Mutating a minibinder against a DUF1794 domain-containing protein

The target is a DUF1794 domain-containing protein from the FCB group of bacteria.

Target sequence: MKKLLIICILFPFALTGQNTVNADQWIPFNSFFGEWTGQGGGESGIGTYERSYQIILNGKFIEVRNKSTYPPSASNAKGEVHEDLGYISYDRALKKLRLRQFHIEGFVNEYFLDSISPDQKLMVFVTESIENIPSGWKAKETYRILSENELEETFELAEPGKEYAGYSKVLLKRVK

Starting minibinder: MNEEHKKLFEELEPEFLELVKGGESLFPDGMFKMMYKRALKDGVSAEEMEKELREFLEWVKEEMKYR

In silico complex, binder last:
Amino acid sequence: MKKLLIICILFPFALTGQNTVNADQWIPFNSFFGEWTGQGGGESGIGTYERSYQIILNGKFIEVRNKSTYPPSASNAKGEVHEDLGYISYDRALKKLRLRQFHIEGFVNEYFLDSISPDQKLMVFVTESIENIPSGWKAKETYRILSENELEETFELAEPGKEYAGYSKVLLKRVK
Amino acid sequence: MNEEHKKLFEELEPEFLELVKGGESLFPDGMFKMMYKRALKDGVSAEEMEKELREFLEWVKEEMKYR
């Protein structure tokens, strides 16, 4: 009896409790979920980029999968493939969004959300720390939502005691 | 004209790229170039830029022993 009614109620509207999984801390990322491809450039050259965002572990985290491919060129004969796996979480005690990225090179970038625009279309993450890089290096990751199907990603690095310098900029278009 | 800077960068970058073995993704290939461009933007002397790049290169050499 109850199971048949529950099956009918599994439609999104019928499960009002589902909306609590989309608590306020995830709202800025509503347009991120899915898969993205793009082109851009950086200090490793012109490349292609893949991104995937999905909610995991019972709605507790956002999983971020990034891949960047720089084909062989005159200035980089072997090319480069970069991958990282990241997680967005909400630190309830500090009331702050965190992003942790685990890079194929062995770096671990531990970011906080430093600022978000009033329309929630521009988000800036800055590192609290980076593992396996010289002391004093910092990183900044900026996301600009251009539309439901377009996302801009900017990555910047700062040497110890220096201002941020651009490393890469990527325009992403939604695949799904 | 930043001719001395360019000459130093062109002498050092190949050593860095060989150490990080581009294509194996053991270290970001573009970091050396970023440091060079930052030094030019900041008006750093060629001598000071060389010191910064060589110090970073020595750090990378040690780090690559563990990768």

All structures and binding effects here are computed, and only experiments could confirm them.

The first variant is L17I+E24Y+E63F. Binder residues L17 and E63 graze the target's S75 and N132, respectively, while E24, in a loop, makes no lasting contact. With these mutations, predicted binding improves greatly. The binder shifts, setting I17 against the target's A74, Y24 against E80 and I104, and F63 against E105 and F107. Aromatic rings probably cover these surfaces better than glutamates do, especially beside acidic residues. This variant becomes the parent, the design on which further mutations are made.

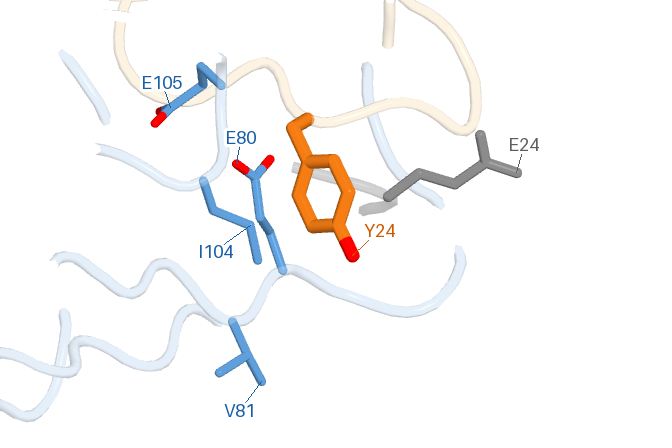
E24Y near target E80, V81, I104 and E105, with the earlier binder laid onto the new pose, the old side chain gray, the new one orange and target residues blue. Throughout, dashed lines are the polar contacts of just the one model drawn; some don't hold up in repeat predictions, and the text doesn't count them.

In N2K+L19I+G22N, only the loop residue G22 starts with a steady contact, a backbone hydrogen bond to the target's S75. If these mutations are introduced, binding is expected to weaken. None of the new residues holds the target, and neighboring contacts with its A74, S75 and N76 disappear. The loop may need a backbone shape that glycine adopts most easily. The parent is kept.

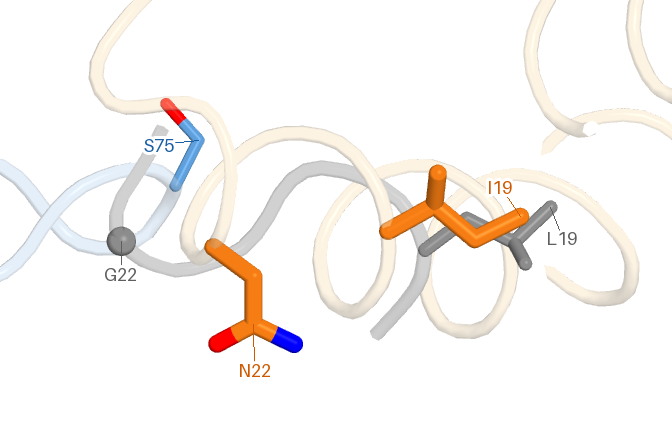
G22N and L19I, shown with target S75.

K33Y+R38Y alters the second helix, where K33 hydrogen-bonds to the backbone of the target's E43, and R38 forms a salt bridge with its E159, near K162. The variant's predicted affinity is far lower than the parent's. No reliable bound arrangement emerges. Removing positive charges that face target glutamates is a plausible cause.

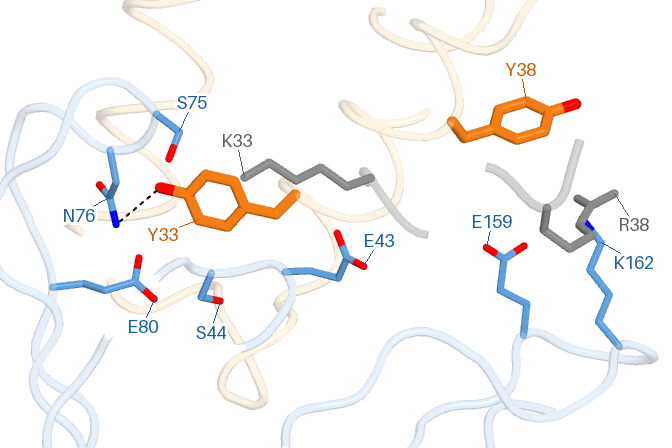
K33Y and R38Y, with target residues including E43, E159 and K162.

In K21D+M31S+M35K, K21 only brushes the target's S75, whereas M31 rests on its I133, P134 and W137, and M35 on W137 and E159. With these mutations, predicted binding weakens sharply. The model cannot place the binder with confidence. A small serine and a charged lysine probably make poor covers for the greasy patch around the target's W137.

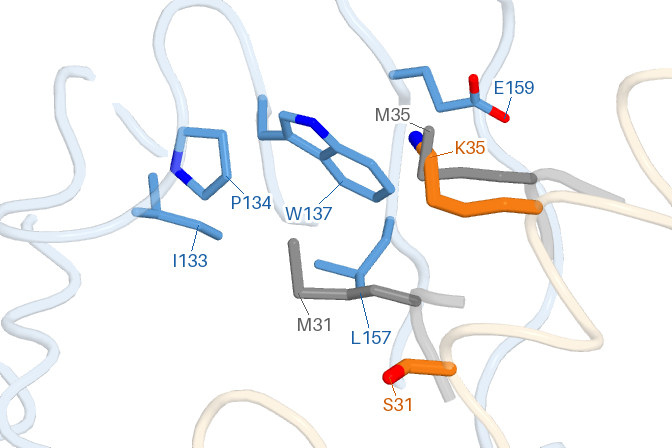
M31S and M35K, laid onto the parent's pose near target I133, P134, W137 and E159.

Y24P+W59F+F63E replaces aromatic residues: Y24 lies on the target's E80 and I104, W59 on F107, I133 and P134, and F63 on E105 and F107. If these mutations are made, binding is predicted to weaken greatly. P24 retains the target's I104 but not E80, F59 trades F107 for N132, and E63 hardly reaches the target. Uncovering its F107 likely contributes.

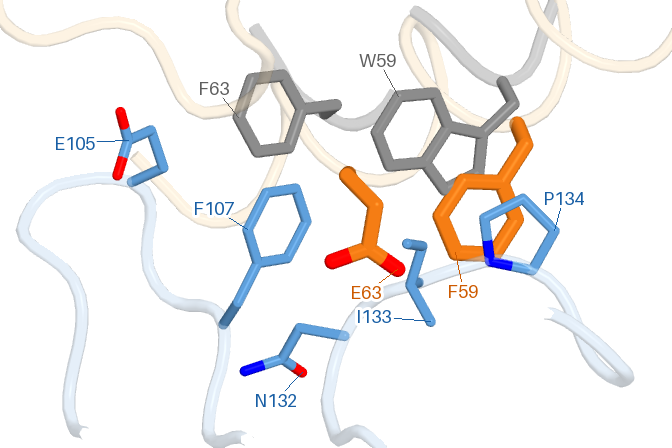
W59F and F63E beside target E105, F107, N132, I133 and P134.

In S25G+M34L+F63Q, S25 hydrogen-bonds to the target's S75 and E80, M34 sits against E43, L157 and Y167, and F63 covers E105 and F107. Compared with the parent, this variant appears to have lower computed affinity. G25 only skims the target's E80, L34 moves toward W137, E159 and A165, and Q63 finds no steady partner. Any of these changes could be responsible, and the parent stays.

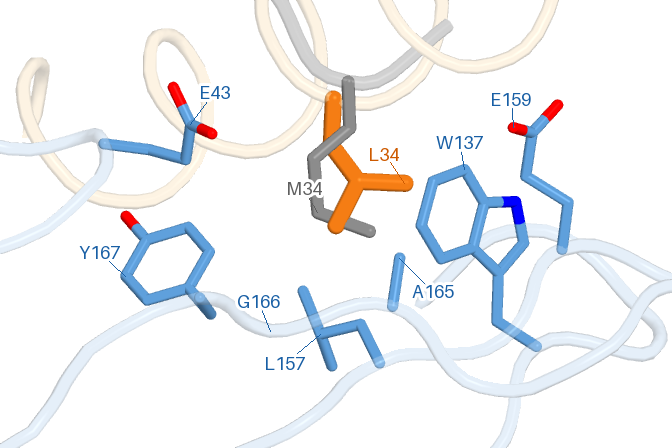
M34L among target E43, W137, L157, E159, A165 and Y167.

K21W+F27Y+M31V changes K21, which grazes the target's S75, together with F27, nestled among H82, E105, F107, F155 and Y167, and M31, on I133, P134 and W137. With these mutations, modelled binding weakens greatly. The binder shifts, and W21 touches nothing steadily. Y27 gains a backbone hydrogen bond to the target's E105 but leaves H82, F155 and Y167, while V31 keeps only W137. The added hydroxyl may fit poorly, and valine may be too short.

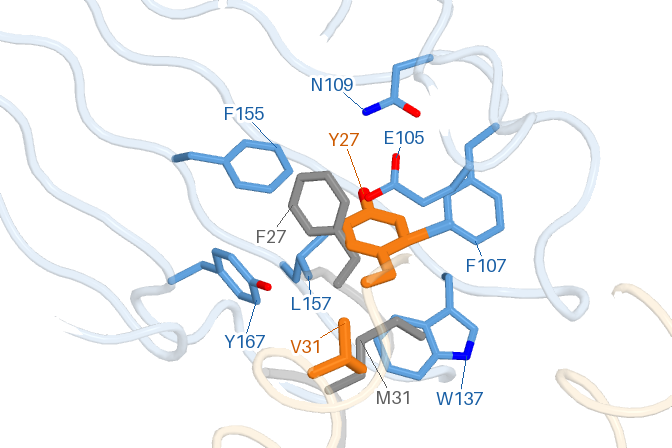
F27Y and M31V with target residues including E105, F107, W137, F155 and Y167.

S25G+M34L again alters the serine bonded to the target's S75 and E80 and the methionine on its E43, L157 and Y167. If just this pair is introduced, binding is expected to improve. G25 keeps a backbone hydrogen bond to the target's E80, and L34 keeps methionine's partners, so the contacts do not explain the gain. This variant differs from S25G+M34L+F63Q only at position 63, which shows that the predictions prefer phenylalanine to glutamine there, probably for its packing on the target's F107. It becomes the parent.

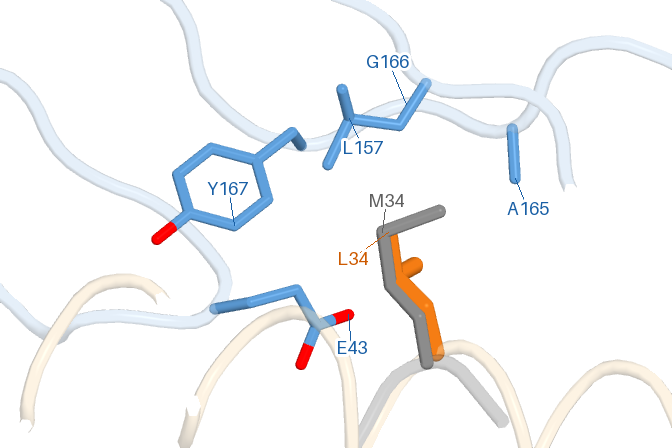
M34L beside target E43, L157, A165 and Y167.

In K21P+M31L+R38M, K21 lightly touches the target's S75, M31 covers I133, P134 and W137, and R38 pairs with E159. Predicted affinity is far below the parent's. No convincing complex forms in the model. Branched leucine may not fit where flexible methionine does, but the lost salt bridge or a proline-stiffened loop could equally be the cause.

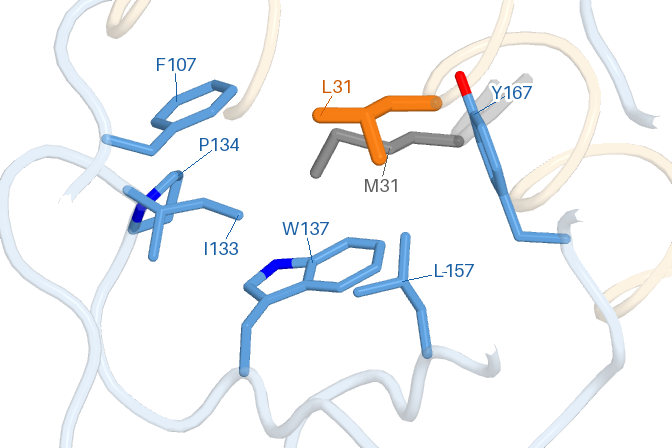
M31L near target F107, I133, P134 and W137.

R38Q+W59F changes the arginine paired with the target's E159 and the tryptophan spanning its F107, I133 and P134. With this pair, predicted binding drops steeply. Q38 makes only glancing contacts, F59 no longer reaches the target's F107, and the binder's F27 slips off F155 and Y167. A neutral amide cannot form the salt bridge, and the smaller ring seems unable to span the patch.

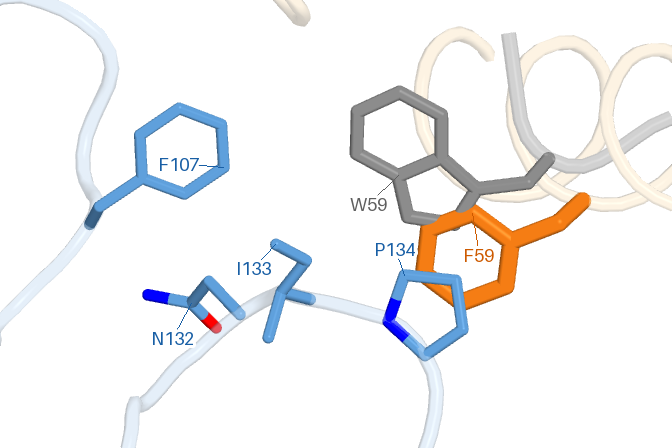
W59F beside target F107, N132, I133 and P134.

In G23S+Y24Q+L53F, the backbone of G23 hydrogen-bonds to the target's N76, Y24 now lies on H82, I104 and E105, and L53 has no regular target contact. If these mutations are introduced, binding is predicted to weaken greatly. The binder's placement becomes uncertain. A distorted loop, the lost ring or crowding within the binder by F53 could each contribute.

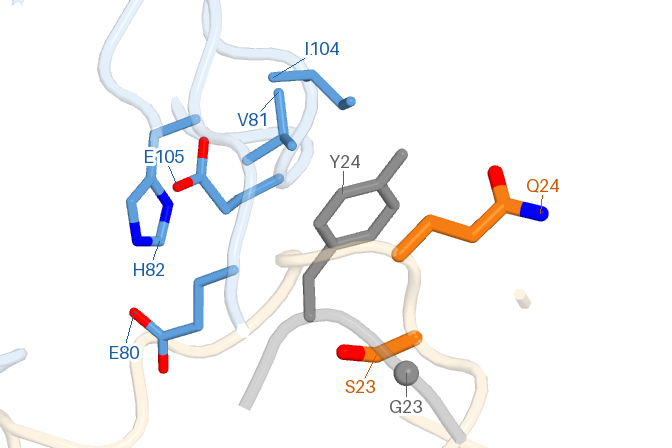
Y24Q and G23S near target E80, H82, I104 and E105.

K21D+K33L+R38F replaces K21 and K33, which merely brush the target's S75 and E43, and R38, the partner of its E159. Computed affinity is much lower than the parent's. Again there is no trustworthy bound structure. The binder loses positive charge and gains an aspartate, which probably suits this acidic surface poorly.

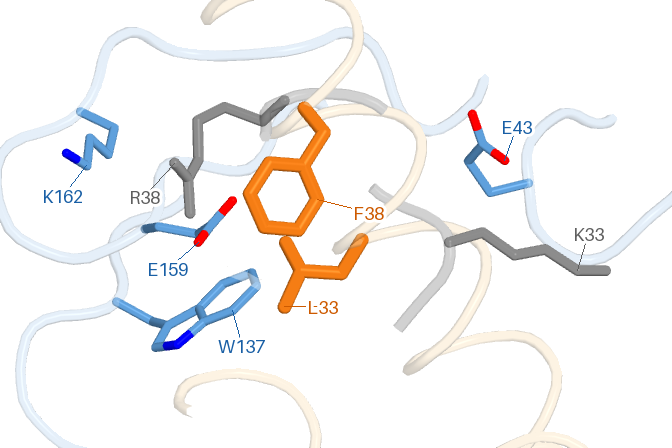
R38F and K33L, laid onto the parent's pose near target E43, W137, E159 and K162.

D29Q+A46L+R67Q alters residues with no steady target contact in the parent, one each in the second helix, the third helix and the C-terminus. With these mutations, predicted binding improves. Q67 hydrogen-bonds to the backbone of the target's E105, while Q29 and L46 make no lasting contact. The new bond may help, as may removing an aspartate near an acidic surface, but their effects cannot be separated. This variant becomes the parent.

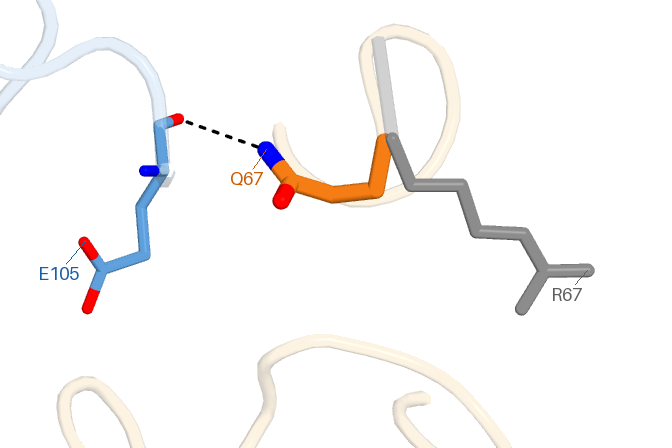
R67Q beside target E105.

In K21F+F27Y+Q67F, K21 skims the target's A74 and S75, F27 sits among F107, F155, L157 and Y167, and Q67 bonds to the E105 backbone. If these mutations are made, binding is expected to weaken sharply. F21 has no steady partner, and F67 trades the hydrogen bond for contact with the target's G106. Y27 leaves the target's Y167 but touches more residues and hydrogen-bonds to E105 and N109. The contacts do not readily explain the loss, though burying a hydroxyl may be costly.

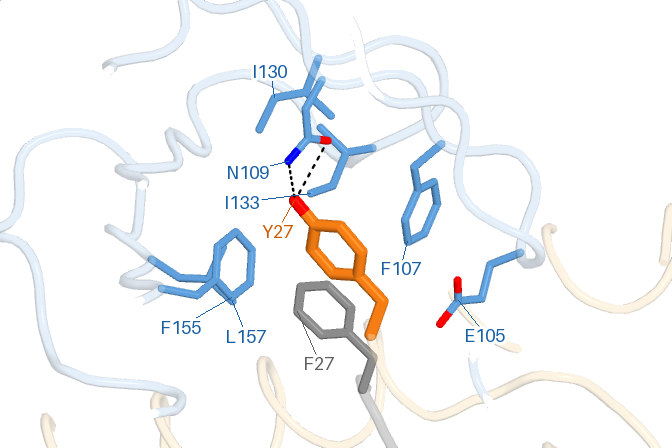
F27Y among target residues including E105, F107, N109, F155 and L157.

In L34I+R38E+F56L, L34 rests on the target's E43, L157 and Y167, R38 pairs with E159, and F56 lies on P134. Predicted affinity is lower than the parent's. I34 keeps the same partners, E38 gives up the salt bridge and touches the target's A165, and L56 hardly reaches P134. These losses may explain the decline. Yet the other variants that replace R38 fare worse despite not reversing its charge, so charge alone is not the whole explanation.

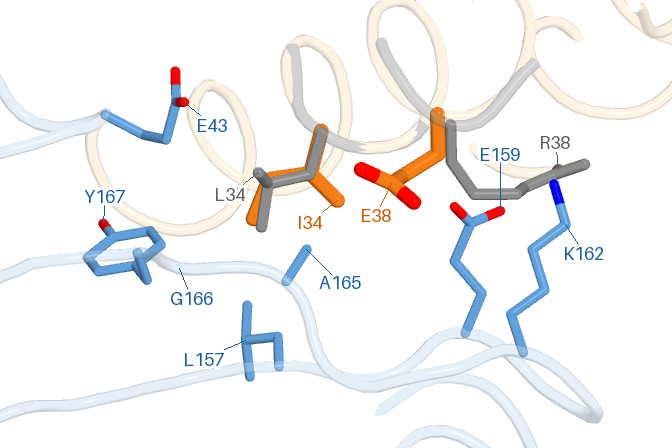
L34I and R38E with target residues including E43, L157, E159, K162 and Y167.

The best design is therefore the parent carrying L17I+E24Y+S25G+D29Q+M34L+A46L+E63F+R67Q. Its interface is modelled with confidence, and it is predicted to bind far better than the starting minibinder.

Final sequence: MNEEHKKLFEELEPEFIELVKGGYGLFPQGMFKLMYKRALKDGVSLEEMEKELREFLEWVKEFMKYQ

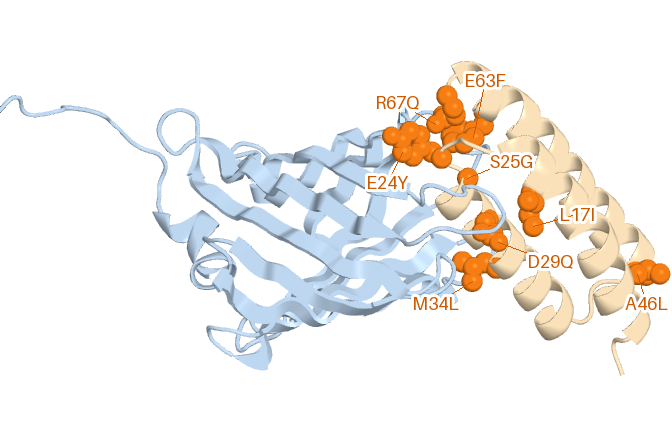
The final complex, with the target pale blue, the binder pale orange and side chains that differ from the start as orange spheres.

The predictions favor a binder that covers this target's hydrophobic surface with well-fitted side chains. Phenylalanine at binder position 27 and leucine at 34 share the target's L157 and Y167, methionines at 31 and 35 cover W137, and F56, W59 and F63 lie along the surface from P134 to F107. Around this center, the predictions favor tyrosine at 24 against the target's I104, glycines at 22, 23 and 25 bonding through their backbones to S75, N76 and E80, positive residues at 37 and 38 facing E43 and E159, and glutamine at 67 near E105.

The clearest change to avoid is replacing the binder's F63 with a polar residue such as glutamine. The predictions also disfavor variants that shrink W59, add a hydroxyl to F27, remove the ring at 24, or replace G22, G23, M31 or R38. These lessons are less certain because the mutations come in groups; every change at 27 or 31, for example, accompanies one at K21.